The target is a formylmethanofuran dehydrogenase subunit E domain-containing protein from Eubacteriales: MIQEKVVIRDKNDIIEITYNDILKYHGREMIGGAALAFKIMLMTFPKLSDEIPQRGKFSFYSGIGKNGKGIIDAAEMVMRVKTYGNLELDMDYSNDKMGQEAPGGGRYYFEIGYDGKLIKLYLKEGIIPTEFINYSKLSHKCKAENIDMRIEDKEKLLSLRKELASSIMASKPEELFVIVK

The starting binder is an antibody Fv: VH: EVQLQESGPSLVKPSQTLSLTCSVTGDSVTRKPWSWIRKFPGNKLEYMGYIDHDGKAKYHPSLKSRISITRDTSKNQYYLQLNSVTTEDTATYYCASRNGRVWGAGTTVTVSS VL: DIVLTQSPATLSVTPGDSVSLSCRASQSVNGLLHWYQQKSHESPRLLIKYEDILASGIPSRFSGSGSGTDFTLSINSVETEDFGMYFCQQTPKSPFTFGGGTKLEIK

The predicted pose of the binder on its target:
């Protein structure tokens, strides 16, 4: 099977990055978010640049705030947007209400920029299963209240995270996202 | 390397329009969102609004009827226009990147008859 | 509007002291809370973005921490250049609002 990769330039070096490379950086917790960000970059890099894009010229906006740690880590690992000060995090995208609501608040709406060009996109409805949303909300609530999740609920959430990541990685980016005109 | 500089009048009469210019060097006015913030006497800060990459502006709701933020890409400048000012609009006005990482030096505007 | 309440209003310290400045939000801001310093006759300078991310060029004696509504800016071993005003700001909900500020002054 041919493994998908995103390609970037870091000064004079060409770097190829797979989803598994991102997981080596992020870890194994928020792997669905990491998969979403990987698919965003896979879809958008060819649309943003005719050449291999250069690190440092990217910007990234996420509508799910700081709770999207897998998305943030993926964007940082590939594009260095946090390092270069070009990361924006928001949860109040009140004008358009595009994208499915995220379990921790905000919406799955993103903007990715490169060298003066900007792509706005959002996740299609139904990509994030209701059962995953419910268990993720429980996890966020437990963390906010400093309570331990039940072991059965932790095991279910772990399973749901793996299922979500597999589903996202099996999908073409065009099946996941809508580009805003 | 990125520098922002405000310019405009230091004194404006009540009911007139306050117009300020922010000149951007070291970056493009189209590359990121740019904002206006003001500080009132007594050290109170207010975020007035911003203009995004594609030239659309977003405004503080309390200012919505009398504020305009625009840009001129050929001059690499963006502008604040505040209509129907009162003495309560007396403040130091700053231009800044929306992410707060770069600020101009600020310009003090007094609204007085 | 999200109200940010900063305390204390004034904090008098001797250089070398370690201090903590408080910012409390009227509702959760999901860690989208930022800290600025403003010295007399200067523009604001970003210190901390998104609760705990140190801005470029800011000394490591500054750090941020917090939760959904309660946030802290810490300065470990205050230096004479640190005296001035400190403001918090939230950005998850328009209008973006600032706290009333804490003045850090020499004892």
């Amino acid at each position: 099977m041919i493994q998908e990769k995103v390609v970037i330039r870091d000064k004079n070096d060409i770097i190829e990055i797979t989803y598994n490379d991102i997981l080596k950086y992020h870890g194994r917790e928020m792997i669905g978010g990491a998969a979403l960000a990987f698919k965003i970059m896979l879809m958008t890099f060819p649309k943003l640049s005719d050449e291999i894009p250069q690190r440092g010229k990217f910007s990234f906006y996420s509508g799910i705030g700081k709770n999207g740690k897998g998305i943030i880590d993926a964007a940082e690992m590939v594009m260095r947007v946090k390092t270069y000060g070009n990361l924006e995090l928001d949860m109040d995208y009140s004008n358009d209400k595009m994208g499915q609501e995220a379990p921790g608040g905000g919406r799955y709406y993103f903007e990715i920029g490169y060298d003066g060009k900007l792509i706005k996109l959002y996740l299609k409805e139904g990509i994030i299963p209701t059962e995953f949303i419910n268990y993720s909300k429980l996890s966020h609530k437990c963390k906010a209240e400093n309570i331990d999740m039940r072991i059965e609920d932790k095991e279910k959430l772990l399973s749901l995270r793996k299922e979500l990541a597999s589903s996202i990685m099996a999908s073409k980016p065009e099946e996941l996202f809508v580009i805003v005109k | 390397e990125v520098q922002l500089q405000e310019s405009g009048p230091s004194l404006v009469k009540p009911s007139q329009t306050l117009s300020l210019t922010c000149s951007v060097t070291g970056d493009s006015v189209t590359r990121k969102p740019w904002s206006w913030i003001r500080k009132f006497p007594g050290n109170k800060l207010e975020y007035m609004g911003y203009i995004d990459h594609d030239g659309k502006a977003k405004y503080h709701p309390s200012l919505k009827s009398r504020i305009s933020i625009t840009r001129d890409t050929s001059k690499n400048q963006y502008y604040l226009q505040l209509n129907s000012v009162t003495t309560e609009d007396t403040a130091t006005y700053y231009c800044a990147s929306r992410n707060g990482r770069v600020w101009g030096a600020g310009t003090t505007v007094t609204v007085s008859s | 509007d999200i109200v940010l309440t900063q305390s204390p209003a004034t904090l008098s310290v001797t250089p070398g002291d370690s201090v903590s400045l408080s910012c409390r939000a009227s509702q959760s801001v999901n860690g989208l809370l930022h800290w600025y310093q403003q010295k007399s006759h200067e523009s604001p300078r970003l210190l901390i973005k998104y609760e705990d991310i140190l801005a470029s060029g800011i000394p490591s004696r500054f750090s941020g921490s917090g939760s959904g509504t309660d946030f802290t800016l810490s300065i470990n071993s205050v230096e004479t250049e640190d005296f001035g005003m400190y403001f918090c700001q939230q950005t998850p909900k328009s209008p973006f609002t600032f706290g009333g500020g804490t003045k850090l002054e020499i004892k």

The site centers on a target strand, Leu87 to Asp90, followed by Met91 and Asp92. The light chain lies along this stretch and pairs two acidic residues with target Lys66, while the heavy chain reaches target Gly85, Leu118 and Lys120. Numbering is sequential along each chain, and the template is the best design so far. All structures and binding effects are computed by a prediction model, not measured.

## Mutant 1

Problem: What do light-chain N30I in CDR-L1 and K93H in CDR-L3 do?

Solution: The calculation strongly disfavors them. In the template, Asn30 rests against target Met91 and Lys93 grazes target Asp92. The mutant cannot be placed reliably, so its contacts offer no explanation.

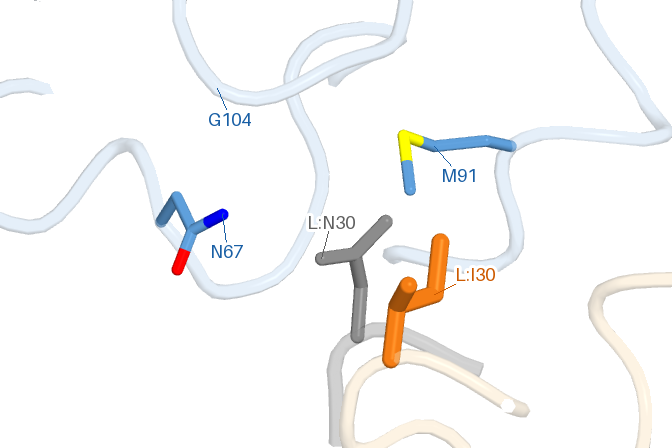
Light-chain N30I is shown near target Asn67, Met91 and Gly104, with the old side chain gray, the new one orange and the target blue. Only one of the repeated predictions is pictured each time, with dashes for its possible hydrogen bonds; the text counts only contacts that most of the models share.

## Mutant 2

Problem: How does light-chain N30G fare with P92Y in CDR-L3?

Solution: The pair is neutral, and the template stays. Gly30 gives up the packing against target Met91, which Tyr92 takes over in place of proline's backbone hydrogen bond to target Asp92. Light-chain Ser94 gains a hydrogen bond to that aspartate, so gains and losses may cancel.

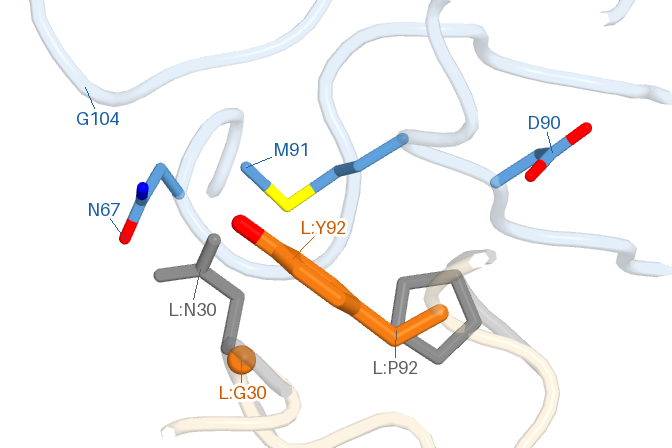
Light-chain P92Y and N30G appear with target Asn67, Asp90 and Met91.

## Mutant 3

Problem: What follows from heavy-chain R98Y in CDR-H3?

Solution: It is disfavored by the calculation. Arg98 only brushes target Tyr61 and Glu88, whereas the tyrosine lies against target Asp90 and Tyr93. Heavy-chain Asp52 and Arg101 gain salt bridges, although Arg101 stops packing against target Gly85. These mostly added contacts do not explain the decline.

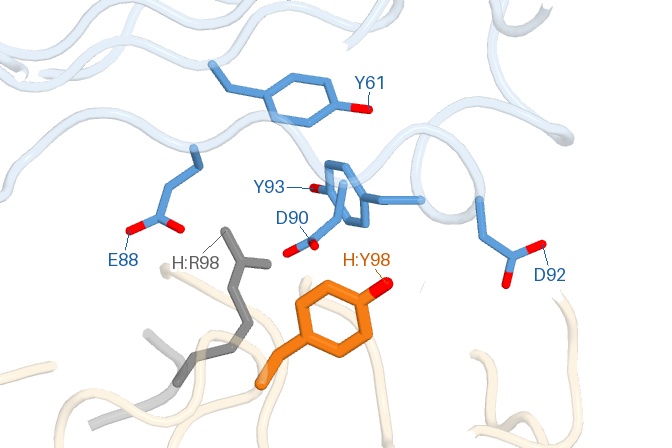
Heavy-chain R98Y appears with target Tyr61, Glu88, Asp90 and Tyr93.

## Mutant 4

Problem: What if light-chain L32N, T91N, P92N and K93R come together?

Solution: The set is strongly disfavored, with no dependable binding geometry. The template's Leu32, in CDR-L1, sits against target Leu89 and Asp90, and Pro92 shares a backbone hydrogen bond with target Asp92. Thr91 and Lys93 make only glancing contact. Polar asparagine may replace leucine's packing poorly, but no mutation is tested alone.

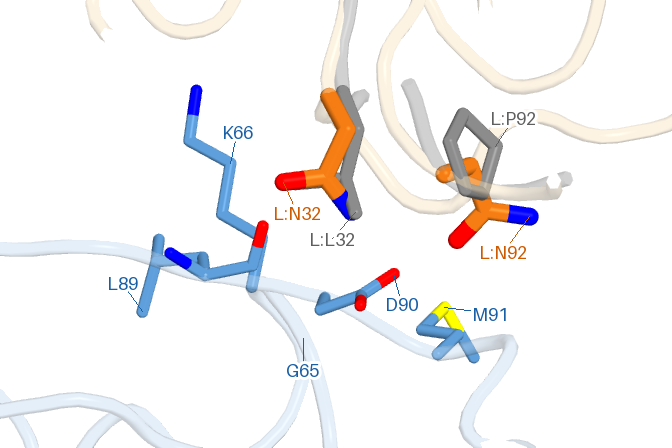
Light-chain L32N and P92N are laid onto the template's pose near target Leu89, Asp90 and Met91.

## Mutant 5

Problem: What comes of heavy-chain H53K in CDR-H2 with light-chain I53W in CDR-L2?

Solution: The calculation strongly favors this mutant, which becomes the template. Where heavy-chain His53 leans on target Leu118, lysine forms a salt bridge with target Glu111. Light-chain Ile53 packs against target Lys82 alone, while tryptophan also covers target Ile72, Leu87 and Leu89. Both the charge pair and the broad ring on a nonpolar patch plausibly contribute.

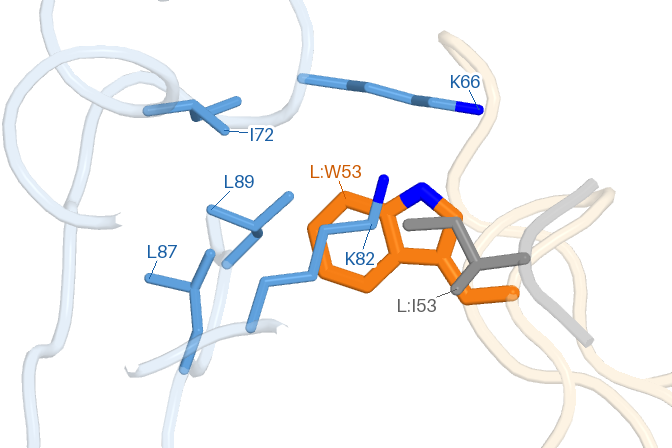
Light-chain I53W appears with target Ile72, Lys82, Leu87 and Leu89.

## Mutant 6

Problem: What does light-chain P92A do alone?

Solution: It is favored by the calculation and carried forward. In this template Pro92 merely grazes target Asp92, and alanine lightly touches target Met91 and Asp92. So small a change in contacts leaves the gain unexplained.

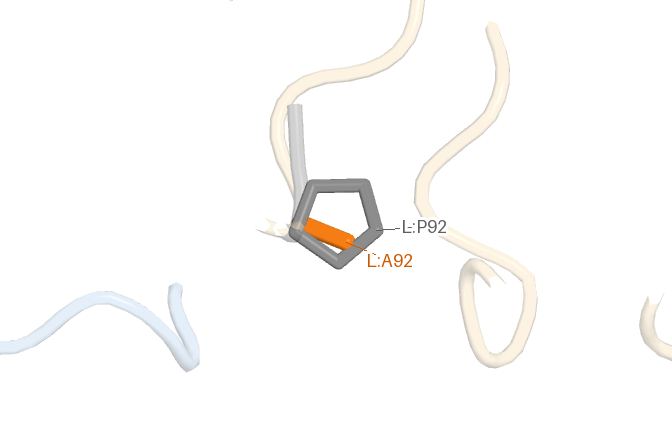
Light-chain P92A is shown with no target residue close enough to draw.

## Mutant 7

Problem: How does heavy-chain R31S in CDR-H1 fare?

Solution: The calculation is indifferent, and Arg31 stays. Neither residue holds a steady contact with the target, which may be why the charge is dispensable. Heavy-chain Lys53 loses its packing against target Leu118 at no evident cost.

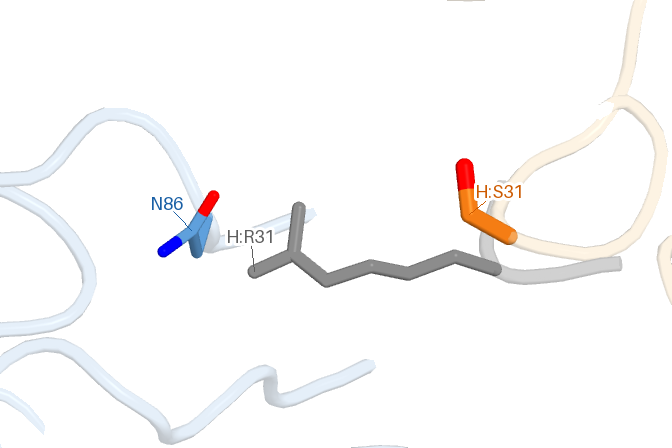
Heavy-chain R31S appears with target Asn86.

## Mutant 8

Problem: What happens when heavy-chain R31I joins light-chain L32F, Y50E and S94I?

Solution: The combination is strongly disfavored and yields no trustworthy pose. In the template, light-chain Tyr50 in CDR-L2 packs against and hydrogen-bonds to target Lys66 and Leu89. Leu32 meets target Asp90 and Met91, Ser94 hydrogen-bonds to target Asp92, and Arg31 has no lasting partner. Losing the tyrosine ring and serine hydroxyl could both matter, as could added bulk at position 32.

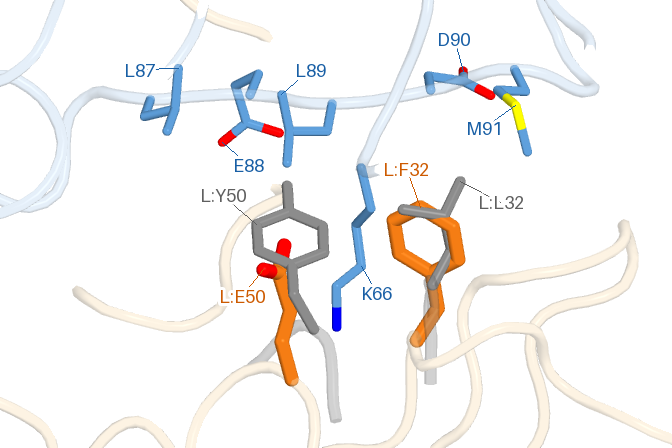
Light-chain Y50E and L32F appear with target Lys66, Leu89, Asp90 and Met91.

## Mutant 9

Problem: What is the effect of heavy-chain R101K in CDR-H3?

Solution: Predicted binding is about the same, so Arg101 remains. Lysine keeps the hydrogen bond to the backbone of target Gly85 but not the packing there, and heavy-chain Lys53 slips off target Leu118. Either positive hydrogen-bond donor seems adequate.

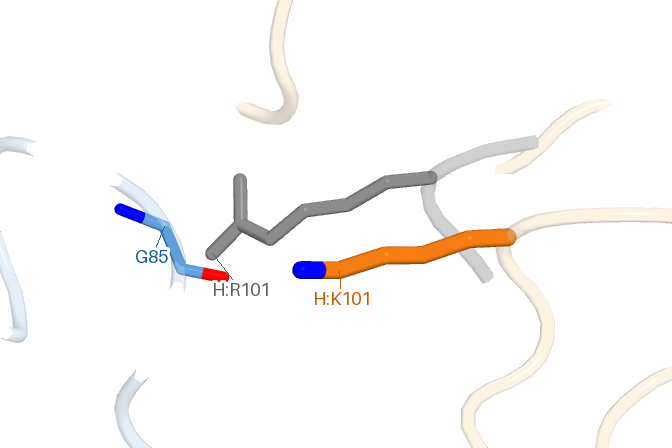
Heavy-chain R101K appears with target Gly85.

## Mutant 10

Problem: How do heavy-chain D54M and R101L fare with light-chain L32R and Y50L?

Solution: They are strongly disfavored by the calculation, which finds no reliable complex. The mutations remove the groups behind Asp54's salt bridge to target Lys120 and the hydrogen bonds from Arg101 and Tyr50 to the target backbone. They also put a charge where Leu32 meets target Asp90 and Met91. Any of these could contribute.

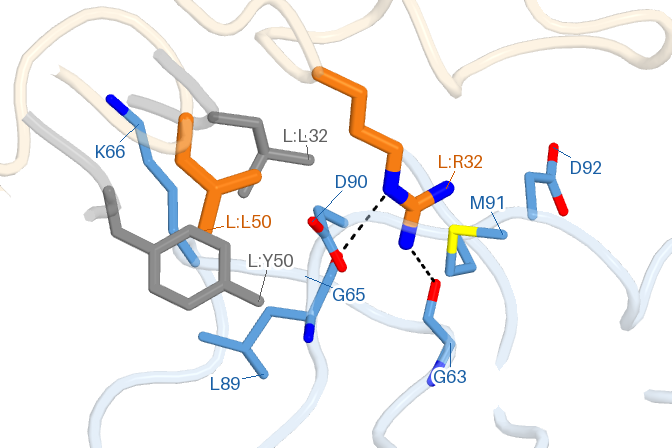
Light-chain L32R and Y50L appear with target Lys66, Leu89, Asp90 and Met91.

## Mutant 11

Problem: What if heavy-chain K53H accompanies R98Y?

Solution: The result is neutral, and neither is kept. His53 trades lysine's salt bridge with target Glu111 for hydrogen bonds to target Tyr93, Glu111 and Lys120. Tyr98 trades arginine's salt bridge with target Glu88 for packing and a hydrogen bond at target Asp90. Heavy-chain Lys58 also pairs with target Asp96, so the new contacts may offset those lost.

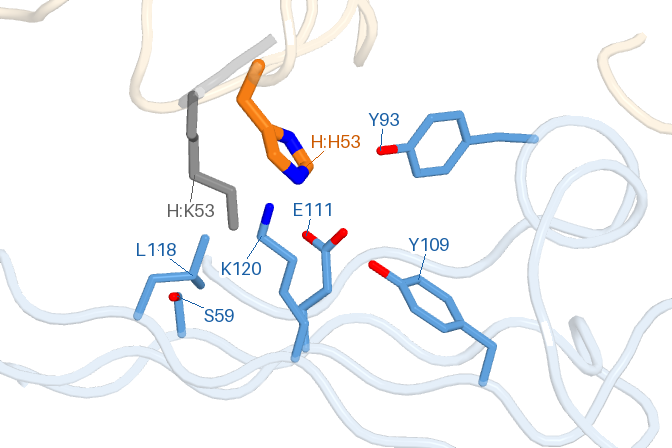
Heavy-chain K53H appears with target Tyr93, Glu111, Leu118 and Lys120.

## Mutant 12

Problem: What do heavy-chain K58E in CDR-H2 and light-chain Y50F do together?

Solution: The calculation disfavors them by a wide margin. Phe50 retains the ring packing but lacks the hydroxyl that bonds to the backbone of target Leu89. Position 58 only skims the target before and after, and heavy-chain Arg98 loses its salt bridge to target Glu88. The missing hydroxyl, the charge reversal near an acidic stretch, or both may be responsible.

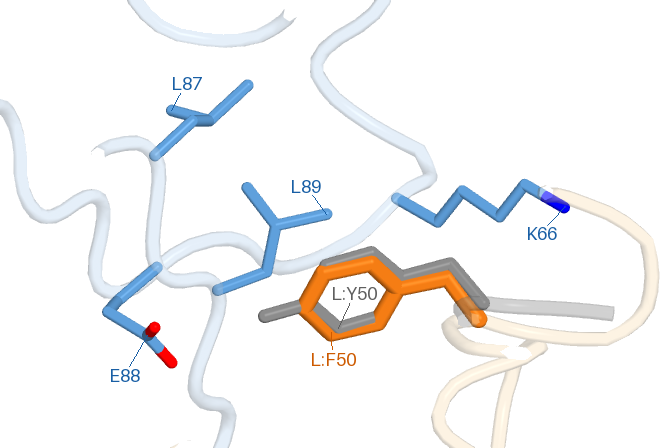
Light-chain Y50F appears with target Lys66, Leu87, Glu88 and Leu89.

## Mutant 13

Problem: What follows from light-chain A92M?

Solution: Little changes in the calculation, and Ala92 stays. Both residues just brush target Met91 and Asp92, so the longer side chain apparently finds nothing more to grip.

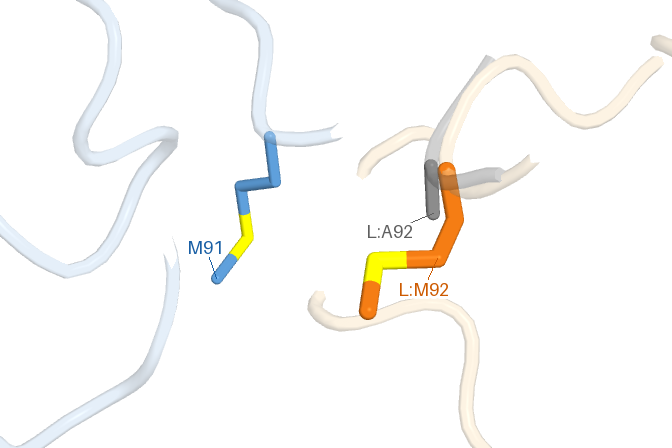
Light-chain A92M appears with target Met91.

## Mutant 14

Problem: How do heavy-chain P33H and N99D fare with light-chain N30E and T91G?

Solution: The set is favored and becomes the template. His33 in CDR-H1 packs against target Tyr93, where proline has no steady contact. Glu30 stays against target Met91 and adds a hydrogen bond to target Asn67, while Asp99 and Gly91 give up faint contacts.

Elsewhere, heavy-chain Tyr50 hydrogen-bonds to target Asp92, and heavy-chain Asp52 meets target Tyr93 but nears the like charge of target Asp96. Heavy-chain contacts with target Leu118 and Lys120 are lost. The gain may reflect this shift toward target Tyr93, though no single mutation can be credited.

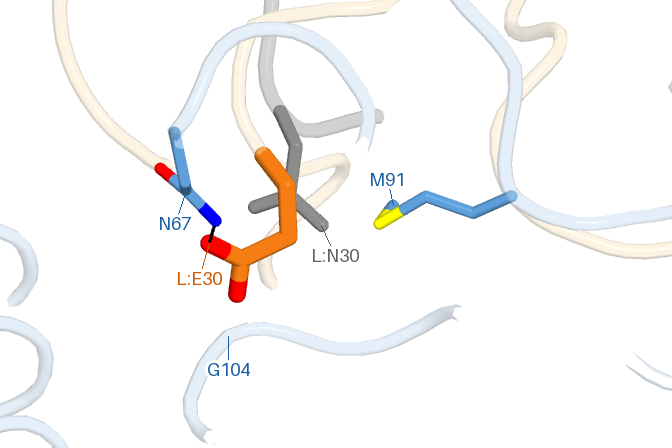
Light-chain N30E appears with target Asn67, Met91 and Gly104.

## Mutant 15

Problem: What is the effect of light-chain W53Y?

Solution: It is neither favored nor disfavored, so Trp53 remains. Tyrosine still lies against target Lys82 and Leu89 but no longer covers target Ile72 and Leu87, suggesting that a smaller aromatic ring suffices.

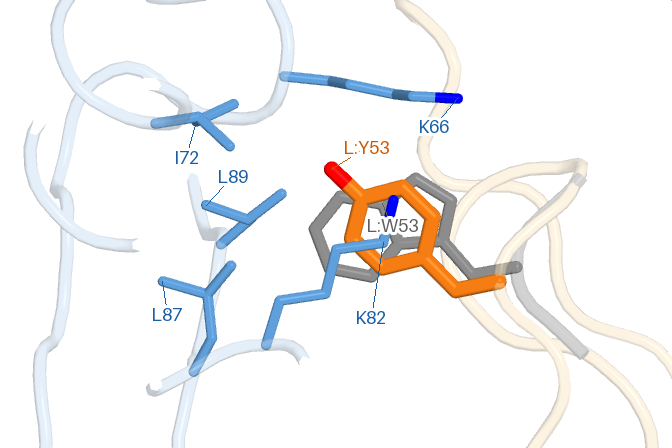
Light-chain W53Y appears with target Ile72, Lys82, Leu87 and Leu89.

## What the predictions favor

The best design is mutant 14, strongly favored over the start by the calculation. It carries heavy-chain P33H, H53K and N99D with light-chain N30E, I53W, T91G and P92A, and its interface is confidently predicted.

Its sequence is: VH: EVQLQESGPSLVKPSQTLSLTCSVTGDSVTRKHWSWIRKFPGNKLEYMGYIDKDGKAKYHPSLKSRISITRDTSKNQYYLQLNSVTTEDTATYYCASRDGRVWGAGTTVTVSS VL: DIVLTQSPATLSVTPGDSVSLSCRASQSVEGLLHWYQQKSHESPRLLIKYEDWLASGIPSRFSGSGSGTDFTLSINSVETEDFGMYFCQQGAKSPFTFGGGTKLEIK

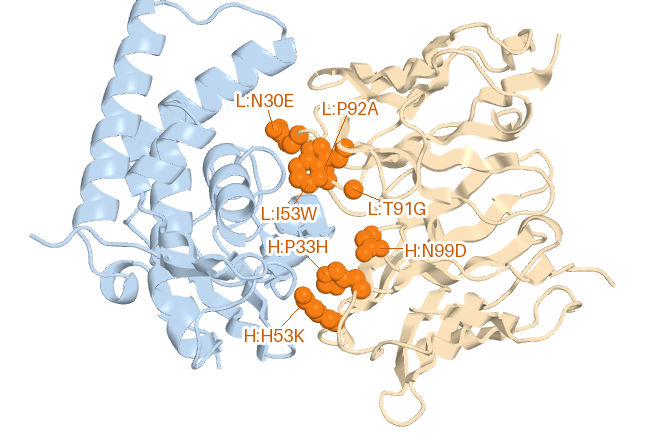
The final complex shows the target in pale blue and the binder in pale orange, with side chains changed from the start as orange spheres.

On the light chain, the predictions favor an aromatic residue at 53 over target Lys82 and Leu89, and Tyr50 with its hydroxyl on the target backbone. Leu32 and Glu30 cover target Met91, Glu51 and Asp52 pair with target Lys66, and Ser94 hydrogen-bonds to target Asp92. At position 92, alanine is preferred to proline, and methionine does about as well.

On the heavy chain, the favored design meets the target's acids with positive side chains: Lys53 for target Glu111, Lys56 and Lys58 for target Asp96, and Arg98 for target Glu88 and Asp90. His33 and CDR-H2 gather around target Tyr93, and heavy-chain Asp54 pairs with target Lys97.

The predictions argue against heavy-chain R98Y alone. Every mutant replacing light-chain Leu32, Tyr50, Lys93 or Ser94 is also strongly disfavored, so these residues are best kept, although none is mutated in isolation.